The target is the tRNA threonylcarbamoyladenosine biosynthesis protein TsaE, from Desulfobulbaceae bacterium A2.

Target sequence: MSTFSLPDPDRTQAWGMRLGAMLRAGDCLLLTGGLGAGKTTLTQAIALGLGLPADVPVTSPSFSLLHQYPGGRLPLAHLDLYRLSGPADVESSGLLEYLAPGDEVVVVEWPDRLGPYMPPDCLEIVLDIPRGGQGRTVTLVPHGSGWQERLLFVSSLLP

Starting minibinder sequence: MSENEPLVIDLRLLRAYGFRSIREVRRALREAGLNPQLTVVLDQPVSPEQERRLRELAAAYAASR

A model of the two together, with the target as the first chain:
């Protein structure tokens, strides 16, 4: 587990782009944090690091569960589970297939809705807003031995 | 023309046209040489054009199997 700070949106973008550049097919990232914590902003930075064109909007629209973006070094599947209530909704949504490794990078916002369907091999990224401070506190929680080994490299990506 | 825009599907609609999964729709798009960008919505009507695109994709995919 590793914790660090991103003091402003430019640093969030730089770190997210470097993270996106190192991702492999089948990697799954879980983004945890409240509304306004920067999950979608980080997802956009990751997409840029994967090589998606900057003019492709990466957004978290109210009614969309999944956006697939094919144009980068690897395809990106962006899941937003905000509107789902829990694991039963996840199962009925048809999204379980994205929780097993495939040919894309998967980014999941609001992963607490997964319950027992949380992937055994994933990187959890927890975004918090410091009390009284500015910027974001980032906590990296590796799941599975592969991500435990990769954690030091991911932590070294700070700009 | 809107054919370069992401295909927008509802989960019920994809099953009605014989697709078993979202990844199967994406595979069908790639095999047809079409834009594989895809958006899935929750319990929302899709436009008649989006439904036409899915119907034609399903026919092409079935013919290639």

All structures and binding outcomes described here were predicted by a model, and none was measured.

## Design 1: Pro36 to Met

Changing the starting binder's Pro36 to Met gave a design that was superior by the score. In this loop position, proline had rested against the target's Pro70, whereas methionine only grazed it. The binder's Asn35 took over from Gln37 in contacting Pro70. Farther away, its Arg23 gained a hydrogen bond to the backbone of target Ala100, and its Arg30 gained a salt bridge to target Asp103.

Proline restricts the backbone, so removing it may have let the binder settle differently. This design became the template, the running best on which later substitutions were made.

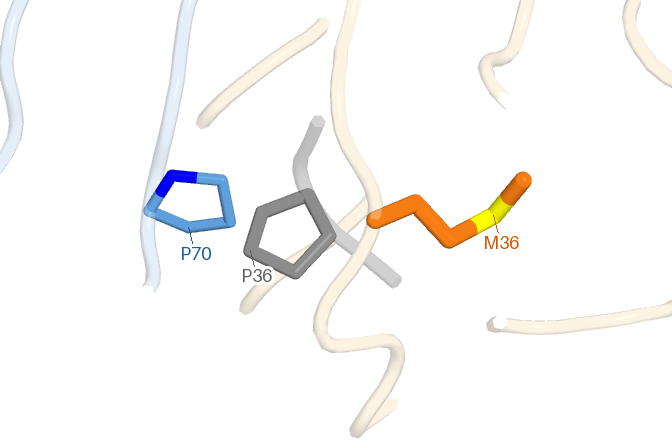
Pro36 to Met beside Pro70, with the old side chain in gray, the new one in orange and the target in blue. Here and below, any dashes link polar atoms that lie close in one sampled model; some don't hold up in repeat predictions, and the text doesn't count them.

## Design 2: Ile22 to Ala

Ile22 to Ala, in the binder's second helix, was about level with the template by the score and was not kept. Isoleucine had lain against the target's Leu66 and Tyr98. Alanine retained only Tyr98 of the two, but its backbone formed a hydrogen bond with target Gln68. The binder's Arg26 also bonded to Gln68, and its Arg23 backbone to Tyr98. These additions may have offset the lost hydrophobic contact.

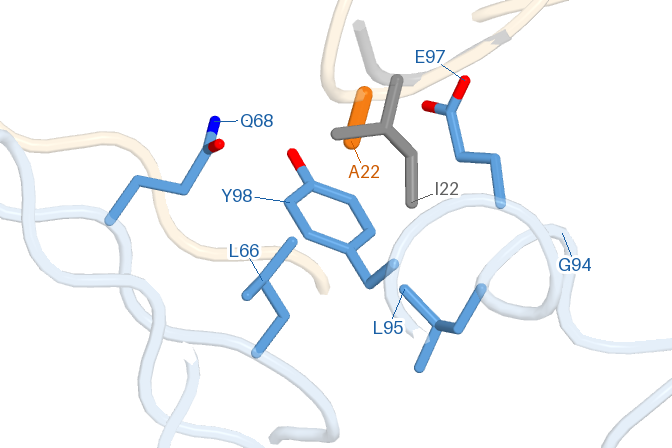
Ile22 to Ala, with target residues including Leu66, Gln68 and Tyr98.

## Design 3: Arg23 to Ser

With Arg23 changed to Ser, the binder was inferior by the score, and the template stood. From the second helix, arginine had lain along the target's Glu97 and Tyr98, hydrogen bonded to the backbones of Glu97 and Ala100, and formed a salt bridge with Glu104. Serine managed only a light touch on Tyr98. A short, neutral side chain presumably could not replace one that combined reach, positive charge and several hydrogen bond donors.

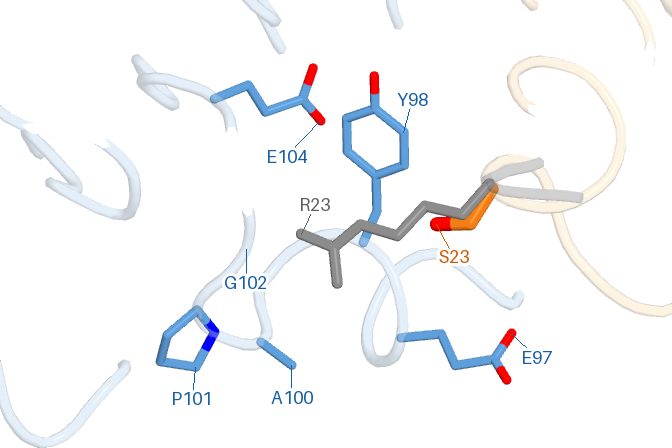
Arg23 to Ser, shown with the target's Glu97, Tyr98, Ala100 and Glu104.

## Design 4: Arg23 to Phe

Arg23 to Phe proved inferior by the score and was discarded. The model could not place this binder reliably, so there were no new contacts to interpret. Phenylalanine is bulky, but its ring can neither donate hydrogen bonds to the target's backbone nor form a salt bridge with its Glu104. Size alone was apparently insufficient here.

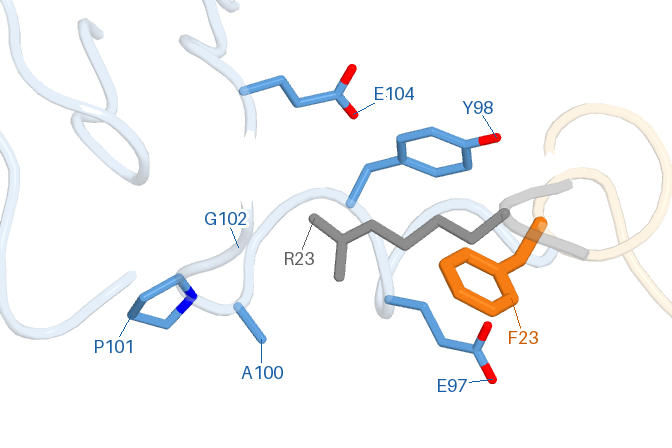
Arg23 to Phe near the target's Glu97, Tyr98, Ala100 and Glu104.

## Design 5: Arg30 to Asp

The score was essentially unchanged by Arg30 to Asp, and the template was retained. This second-helix arginine had paired with the target's Asp103, while aspartate made no lasting contact. The binder also lost the salt bridges from Arg26 to target Asp103 and Glu104, and a hydrogen bond from Gln44 to the backbone of target Phe63. Exposed salt bridges compete with water and often contribute little, which may explain why these losses were tolerated.

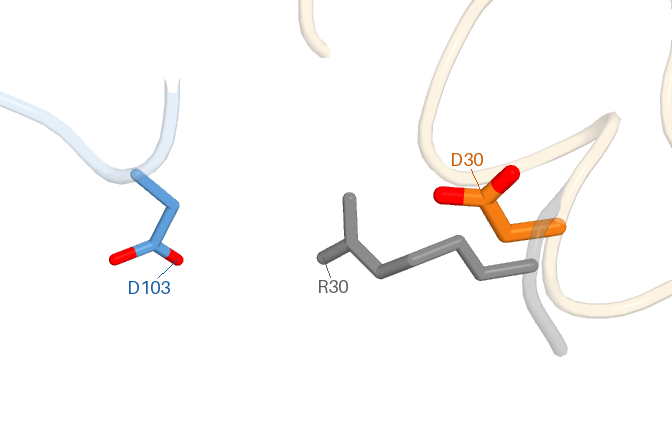
Arg30 to Asp, with the target's Asp103.

## Design 6: Leu14 to Ala

Leu14 to Ala, in the binder's first helix, was superior by the score and entered the template. Neither side chain contacted the target consistently, so the contacts did not explain the gain. An effect on the binder's own fold was one possibility.

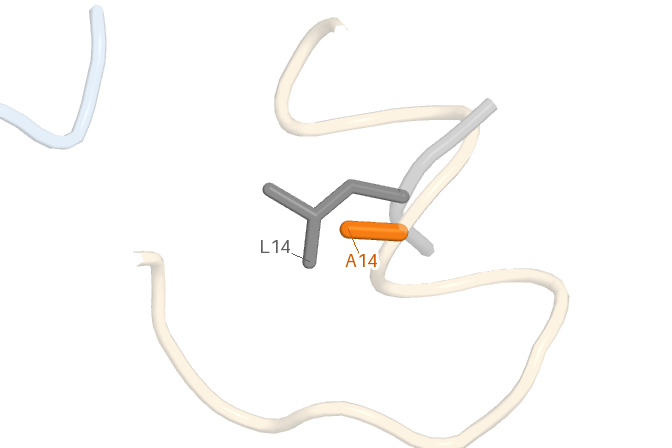
Leu14 to Ala, with no target residue near enough to be drawn.

## Design 7: Val41 to Ile and Leu42 to Gly

Together, Val41 to Ile and Leu42 to Gly made a design superior by the score, and both were carried forward. They lay in the loop after the binder's second strand. Valine had brushed the target's Ser64 and Leu65, and isoleucine extended this light contact to Phe63. Leucine had rested on target Leu65, whereas glycine only skimmed it and Phe63.

Elsewhere, binder Ile22 gained contact with target Gly94, binder Arg26 met target Pro75, and binder Gln37 hydrogen bonded to target His67. The binder's Leu38 lost its side-chain contact with Gln68, and its Gln44 lost the bond to Phe63. A more flexible loop may have allowed a better overall fit, but neither substitution could be credited alone.

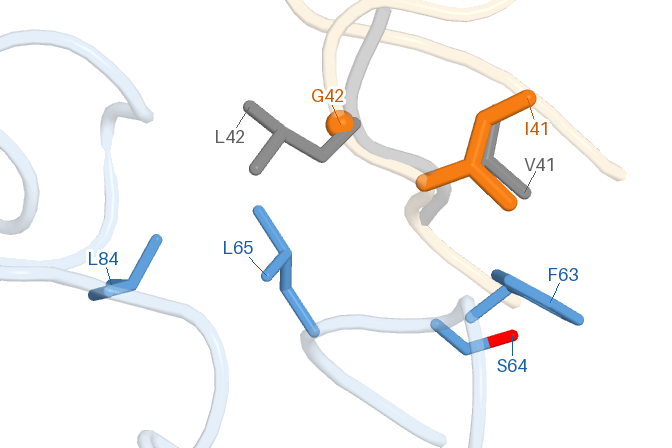
Val41 to Ile and Leu42 to Gly beside the target's Phe63, Ser64, Leu65 and Leu84.

## Design 8: Arg23 to Tyr and Arg26 to Gln

Combining Arg23 to Tyr with Arg26 to Gln gave a binder far inferior by the score, and both were dropped. No dependable arrangement of the complex emerged. In the template, Arg23 had held its network around the target's Glu97, Ala100 and Glu104, while Arg26 had touched Gln68 and Pro75 and paired with Asp103 and Glu104. Removing two positive charges opposite this acidic patch was a plausible cause, though this design could not apportion the loss.

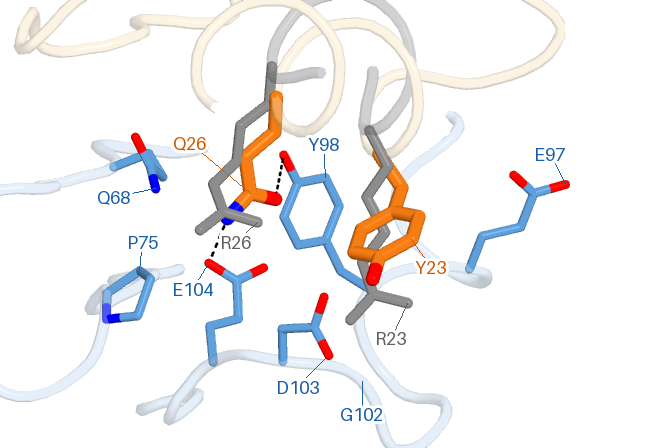
Arg23 to Tyr and Arg26 to Gln, with target residues including Gln68, Glu97, Asp103 and Glu104.

## Design 9: Gln37 to Thr and Val40 to Asn

Gln37 to Thr with Val40 to Asn was far inferior by the score, leaving the template in place. The binder's position on the target became uncertain. Its loop residue Gln37 had bonded to target His67 and leaned on Tyr69. Val40, in its second strand, had paired backbone to backbone with target Leu65 and Leu66, with its side chain against Leu66.

Asparagine is polar and less inclined than valine to form a strand, so it may have disturbed this pairing. The shorter reach of Thr37 could also have contributed.

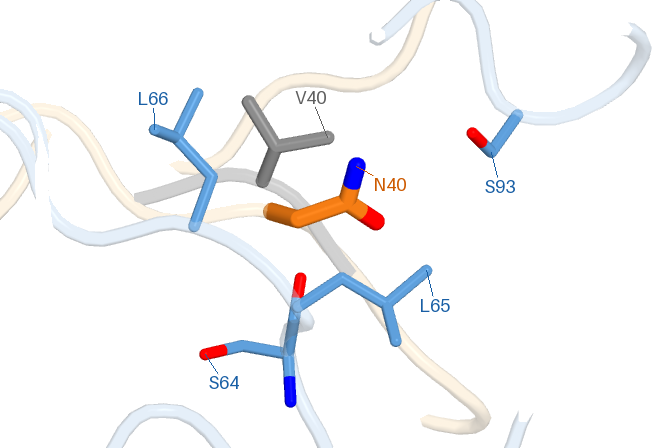
Val40 to Asn near the target's Ser64, Leu65, Leu66 and Ser93.

## Design 10: Ile22 to Thr

By the score, Ile22 to Thr was inferior, and it was set aside. Isoleucine had fitted against the target's Gly94 and Tyr98. Threonine kept the backbone hydrogen bond to target Glu97 but exchanged those nonpolar contacts for hydrogen bonds to Glu97 and Tyr98. The binder's Arg23 gained a backbone bond to Tyr98, while its Leu11, Arg26 and Gln37 lost their links to target Ser93, Pro75 and His67, respectively.

Since alanine had been tolerated, polarity was a likelier problem than size. A hydroxyl must shed water to enter an interface, and its new bonds may not repay that cost.

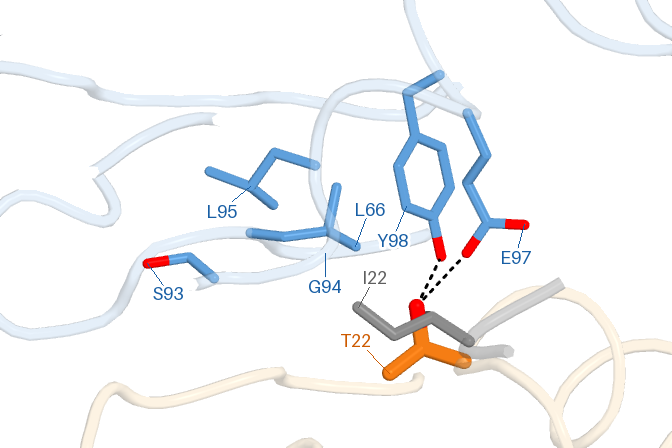
Ile22 to Thr among target residues including Gly94, Glu97 and Tyr98.

## Design 11: Leu11 to Tyr

Replacing Leu11 with Tyr in the binder's first helix yielded a design superior by the score, which became the template. Leucine had contacted only the target's Ser93, whereas tyrosine covered both Ser93 and Gly94. Small residues leave the backbone accessible, and a flat ring probably suited that surface. The gain came despite the loss of the hydrogen bond between binder Gln37 and target His67.

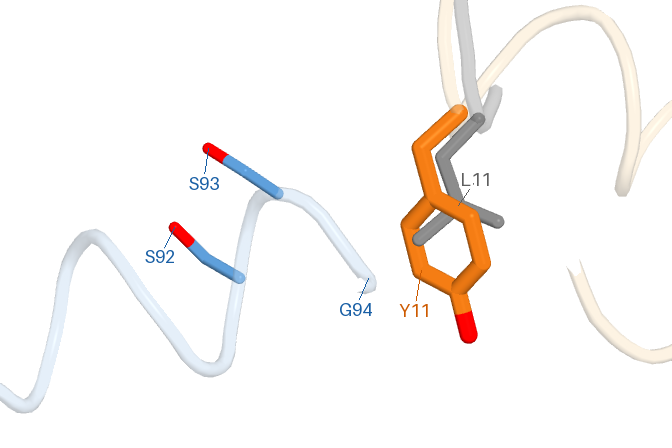
Leu11 to Tyr beside the target's Ser92, Ser93 and Gly94.

## Design 12: Arg30 to Glu and Leu38 to Ala

The pair Arg30 to Glu and Leu38 to Ala came out far inferior by the score and was not adopted. Glutamate put a negative charge close to the target's Asp103, where arginine had formed a salt bridge. In the binder's second strand, alanine preserved the backbone pairing with target Gln68 but lacked the side-chain contact that leucine made in this template.

The earlier tolerance of Asp30 cast some suspicion on Ala38. However, glutamate reaches farther than aspartate and may have met more repulsion, so either substitution or both could have been responsible.

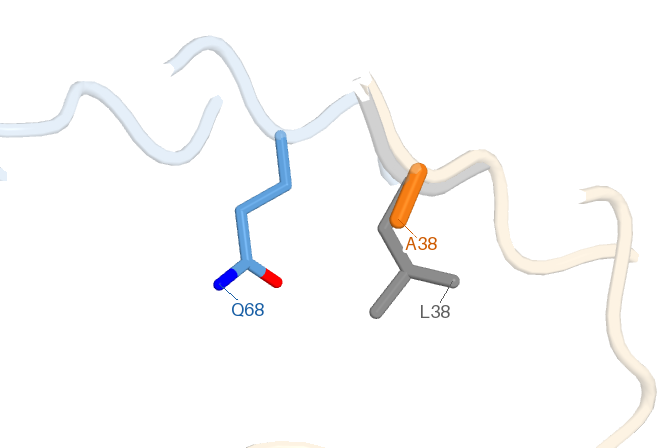
Leu38 to Ala next to the target's Gln68.

## Design 13: Arg23 to Tyr

On its own, Arg23 to Tyr was far inferior by the score, so arginine stayed. Tyrosine still lay against the target's Glu97 and Tyr98, and its backbone still bonded to Glu97. Gone were the bonds to the target backbone at Glu97 and Ala100, the salt bridge to Glu104, and both salt bridges of binder Arg26. New contacts from the binder's Ile41, Gly42 and Gln44 to target Phe63 did not compensate.

As with serine and phenylalanine, the likely deficit was arginine's charged, hydrogen-bonding tip. This substitution might therefore have accounted for much of the loss in Design 8.

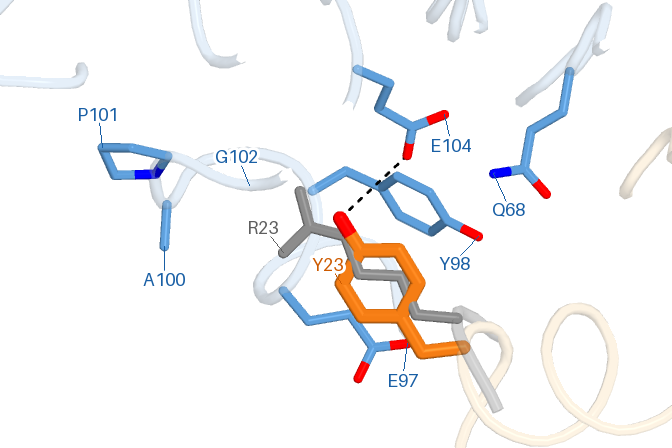
Arg23 to Tyr, with target residues including Glu97, Tyr98, Ala100 and Glu104.

## Design 14: Asn4 to Ser

Asn4 to Ser was comparable to the template by the score and was not taken forward. Neither residue engaged the target from this loop near the binder's N terminus. The hydrogen bond from binder Gln37 to target His67 returned without evident benefit.

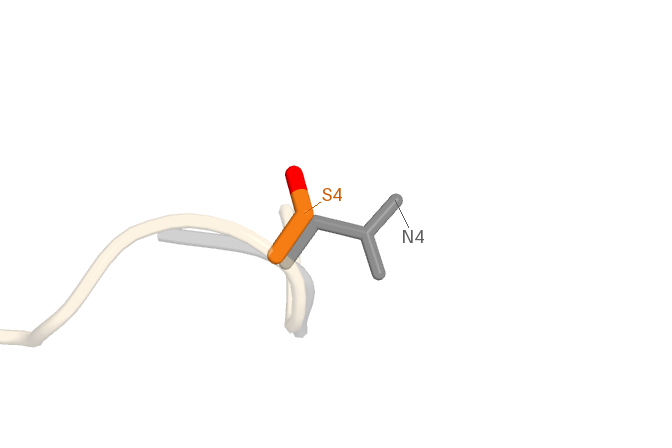
Asn4 to Ser, with no target residue close enough to show.

## Design 15: Gln44 to Glu

Changing Gln44 to Glu left the score about the same, and glutamine remained. This binder loop position had touched the target's Phe63 in earlier designs, but now neither residue held a contact. The added negative charge presumably had little to attract or repel.

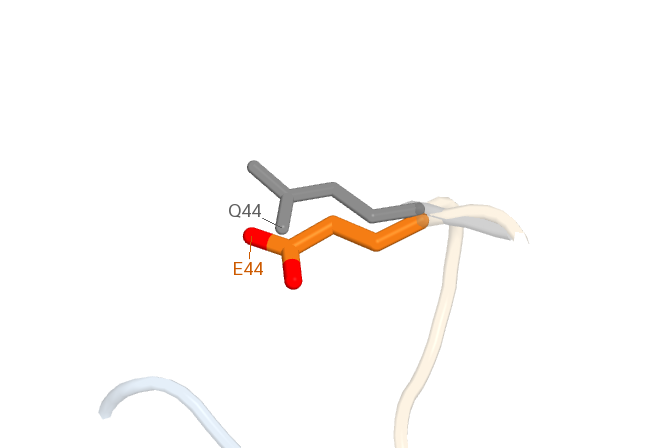
Gln44 to Glu, too far from the target for any of its residues to be drawn.

## Design 16: Arg26 to His

Arg26 to His was neither superior nor inferior by the score, and the template was unchanged. Histidine gave up arginine's salt bridges to the target's Asp103 and Glu104. It kept the contact with target Gln68, added a hydrogen bond to it and reached Pro75, while binder Gln37 again bonded to target His67. These contacts may have compensated, suggesting that a full positive charge was optional at position 26.

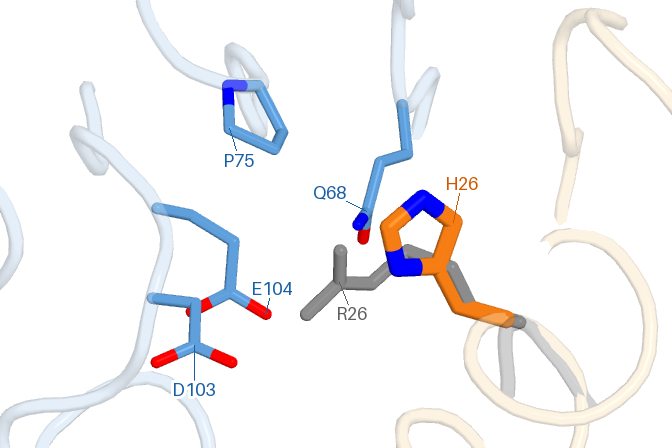
Arg26 to His, with the target's Gln68, Pro75, Asp103 and Glu104.

## Design 17: Tyr17 to Ala

Tyr17 to Ala roughly matched the template by the score and was not retained. Neither residue at this first-helix position made a persistent target contact, so the ring appeared dispensable for predicted binding. The bond between binder Gln37 and target His67 appeared here too.

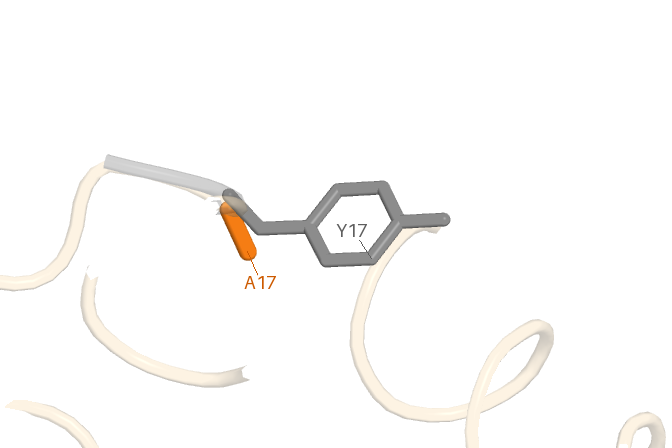
Tyr17 to Ala, with no target residue in range to be shown.

## Design 18: Val40 to Leu

With Val40 changed to Leu, the design was on a par with the template by the score, and valine was kept. Leucine preserved the backbone pairing with the target's Leu65 and Leu66 and widened the side-chain contact from Leu66 to include Leu65 and Leu95. The binder's Gln44 gained contact with target Phe63, while its Ile22 lost Gly94. The site seemed to accept either hydrophobic residue without rewarding extra bulk.

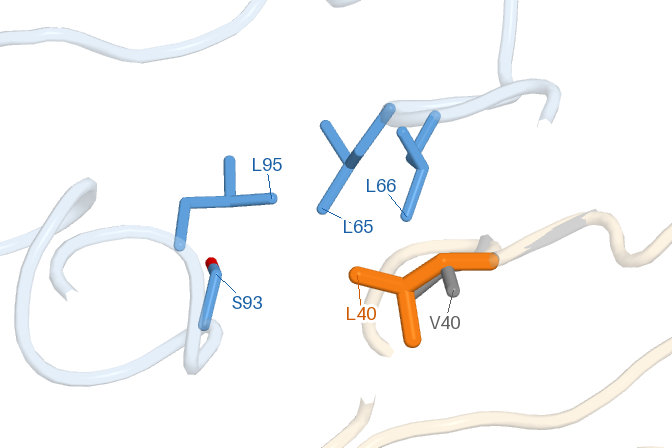
Val40 to Leu among the target's Leu65, Leu66, Ser93 and Leu95.

## What the predictions favored

The best overall was Design 11, which carried Leu11 to Tyr, Leu14 to Ala, Pro36 to Met, Val41 to Ile and Leu42 to Gly. It was far superior to the starting binder by the score, and its interface was predicted with confidence.

Final sequence: MSENEPLVIDYRLARAYGFRSIREVRRALREAGLNMQLTVIGDQPVSPEQERRLRELAAAYAASR

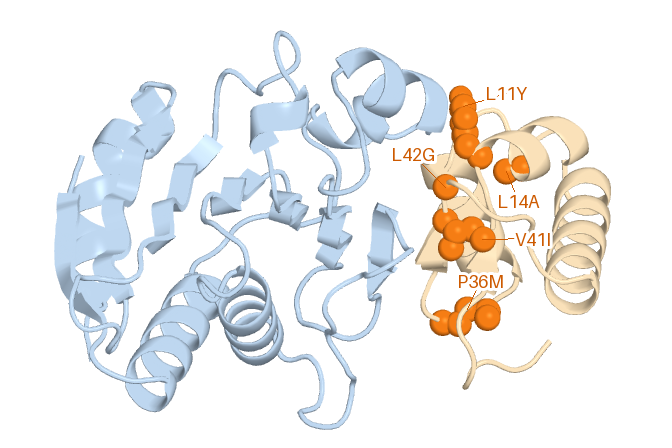
The final complex, with the target in pale blue, the binder in pale orange and the side chains that differ from the start as orange spheres.

The predictions favored a binder strand paired with the target's strand, through Leu38 to target Gln68 and Val40 to target Leu65 and Leu66, with binder Thr39 bonding to His67 between them. Valine or leucine suited position 40. Designs containing Asn40 or Ala38 fared poorly, although each carried a second substitution. On either side of this strand, Met36 and the Ile41 and Gly42 pair helped, probably indirectly, and Ala14 helped from outside the interface.

Against the target's Ser93, Gly94 and Tyr98, the predictions favored tyrosine at binder position 11 and a nonpolar residue at 22, where isoleucine or alanine served and threonine was worth avoiding. The clearest preference was for arginine at binder position 23, reaching the target's Glu104 and the backbones of Glu97 and Ala100. Every small or aromatic replacement tried there lowered predicted binding. The salt bridges from binder Arg26 and Arg30 appeared more expendable, though placing a glutamate close to the target's Asp103 remained a risk to avoid.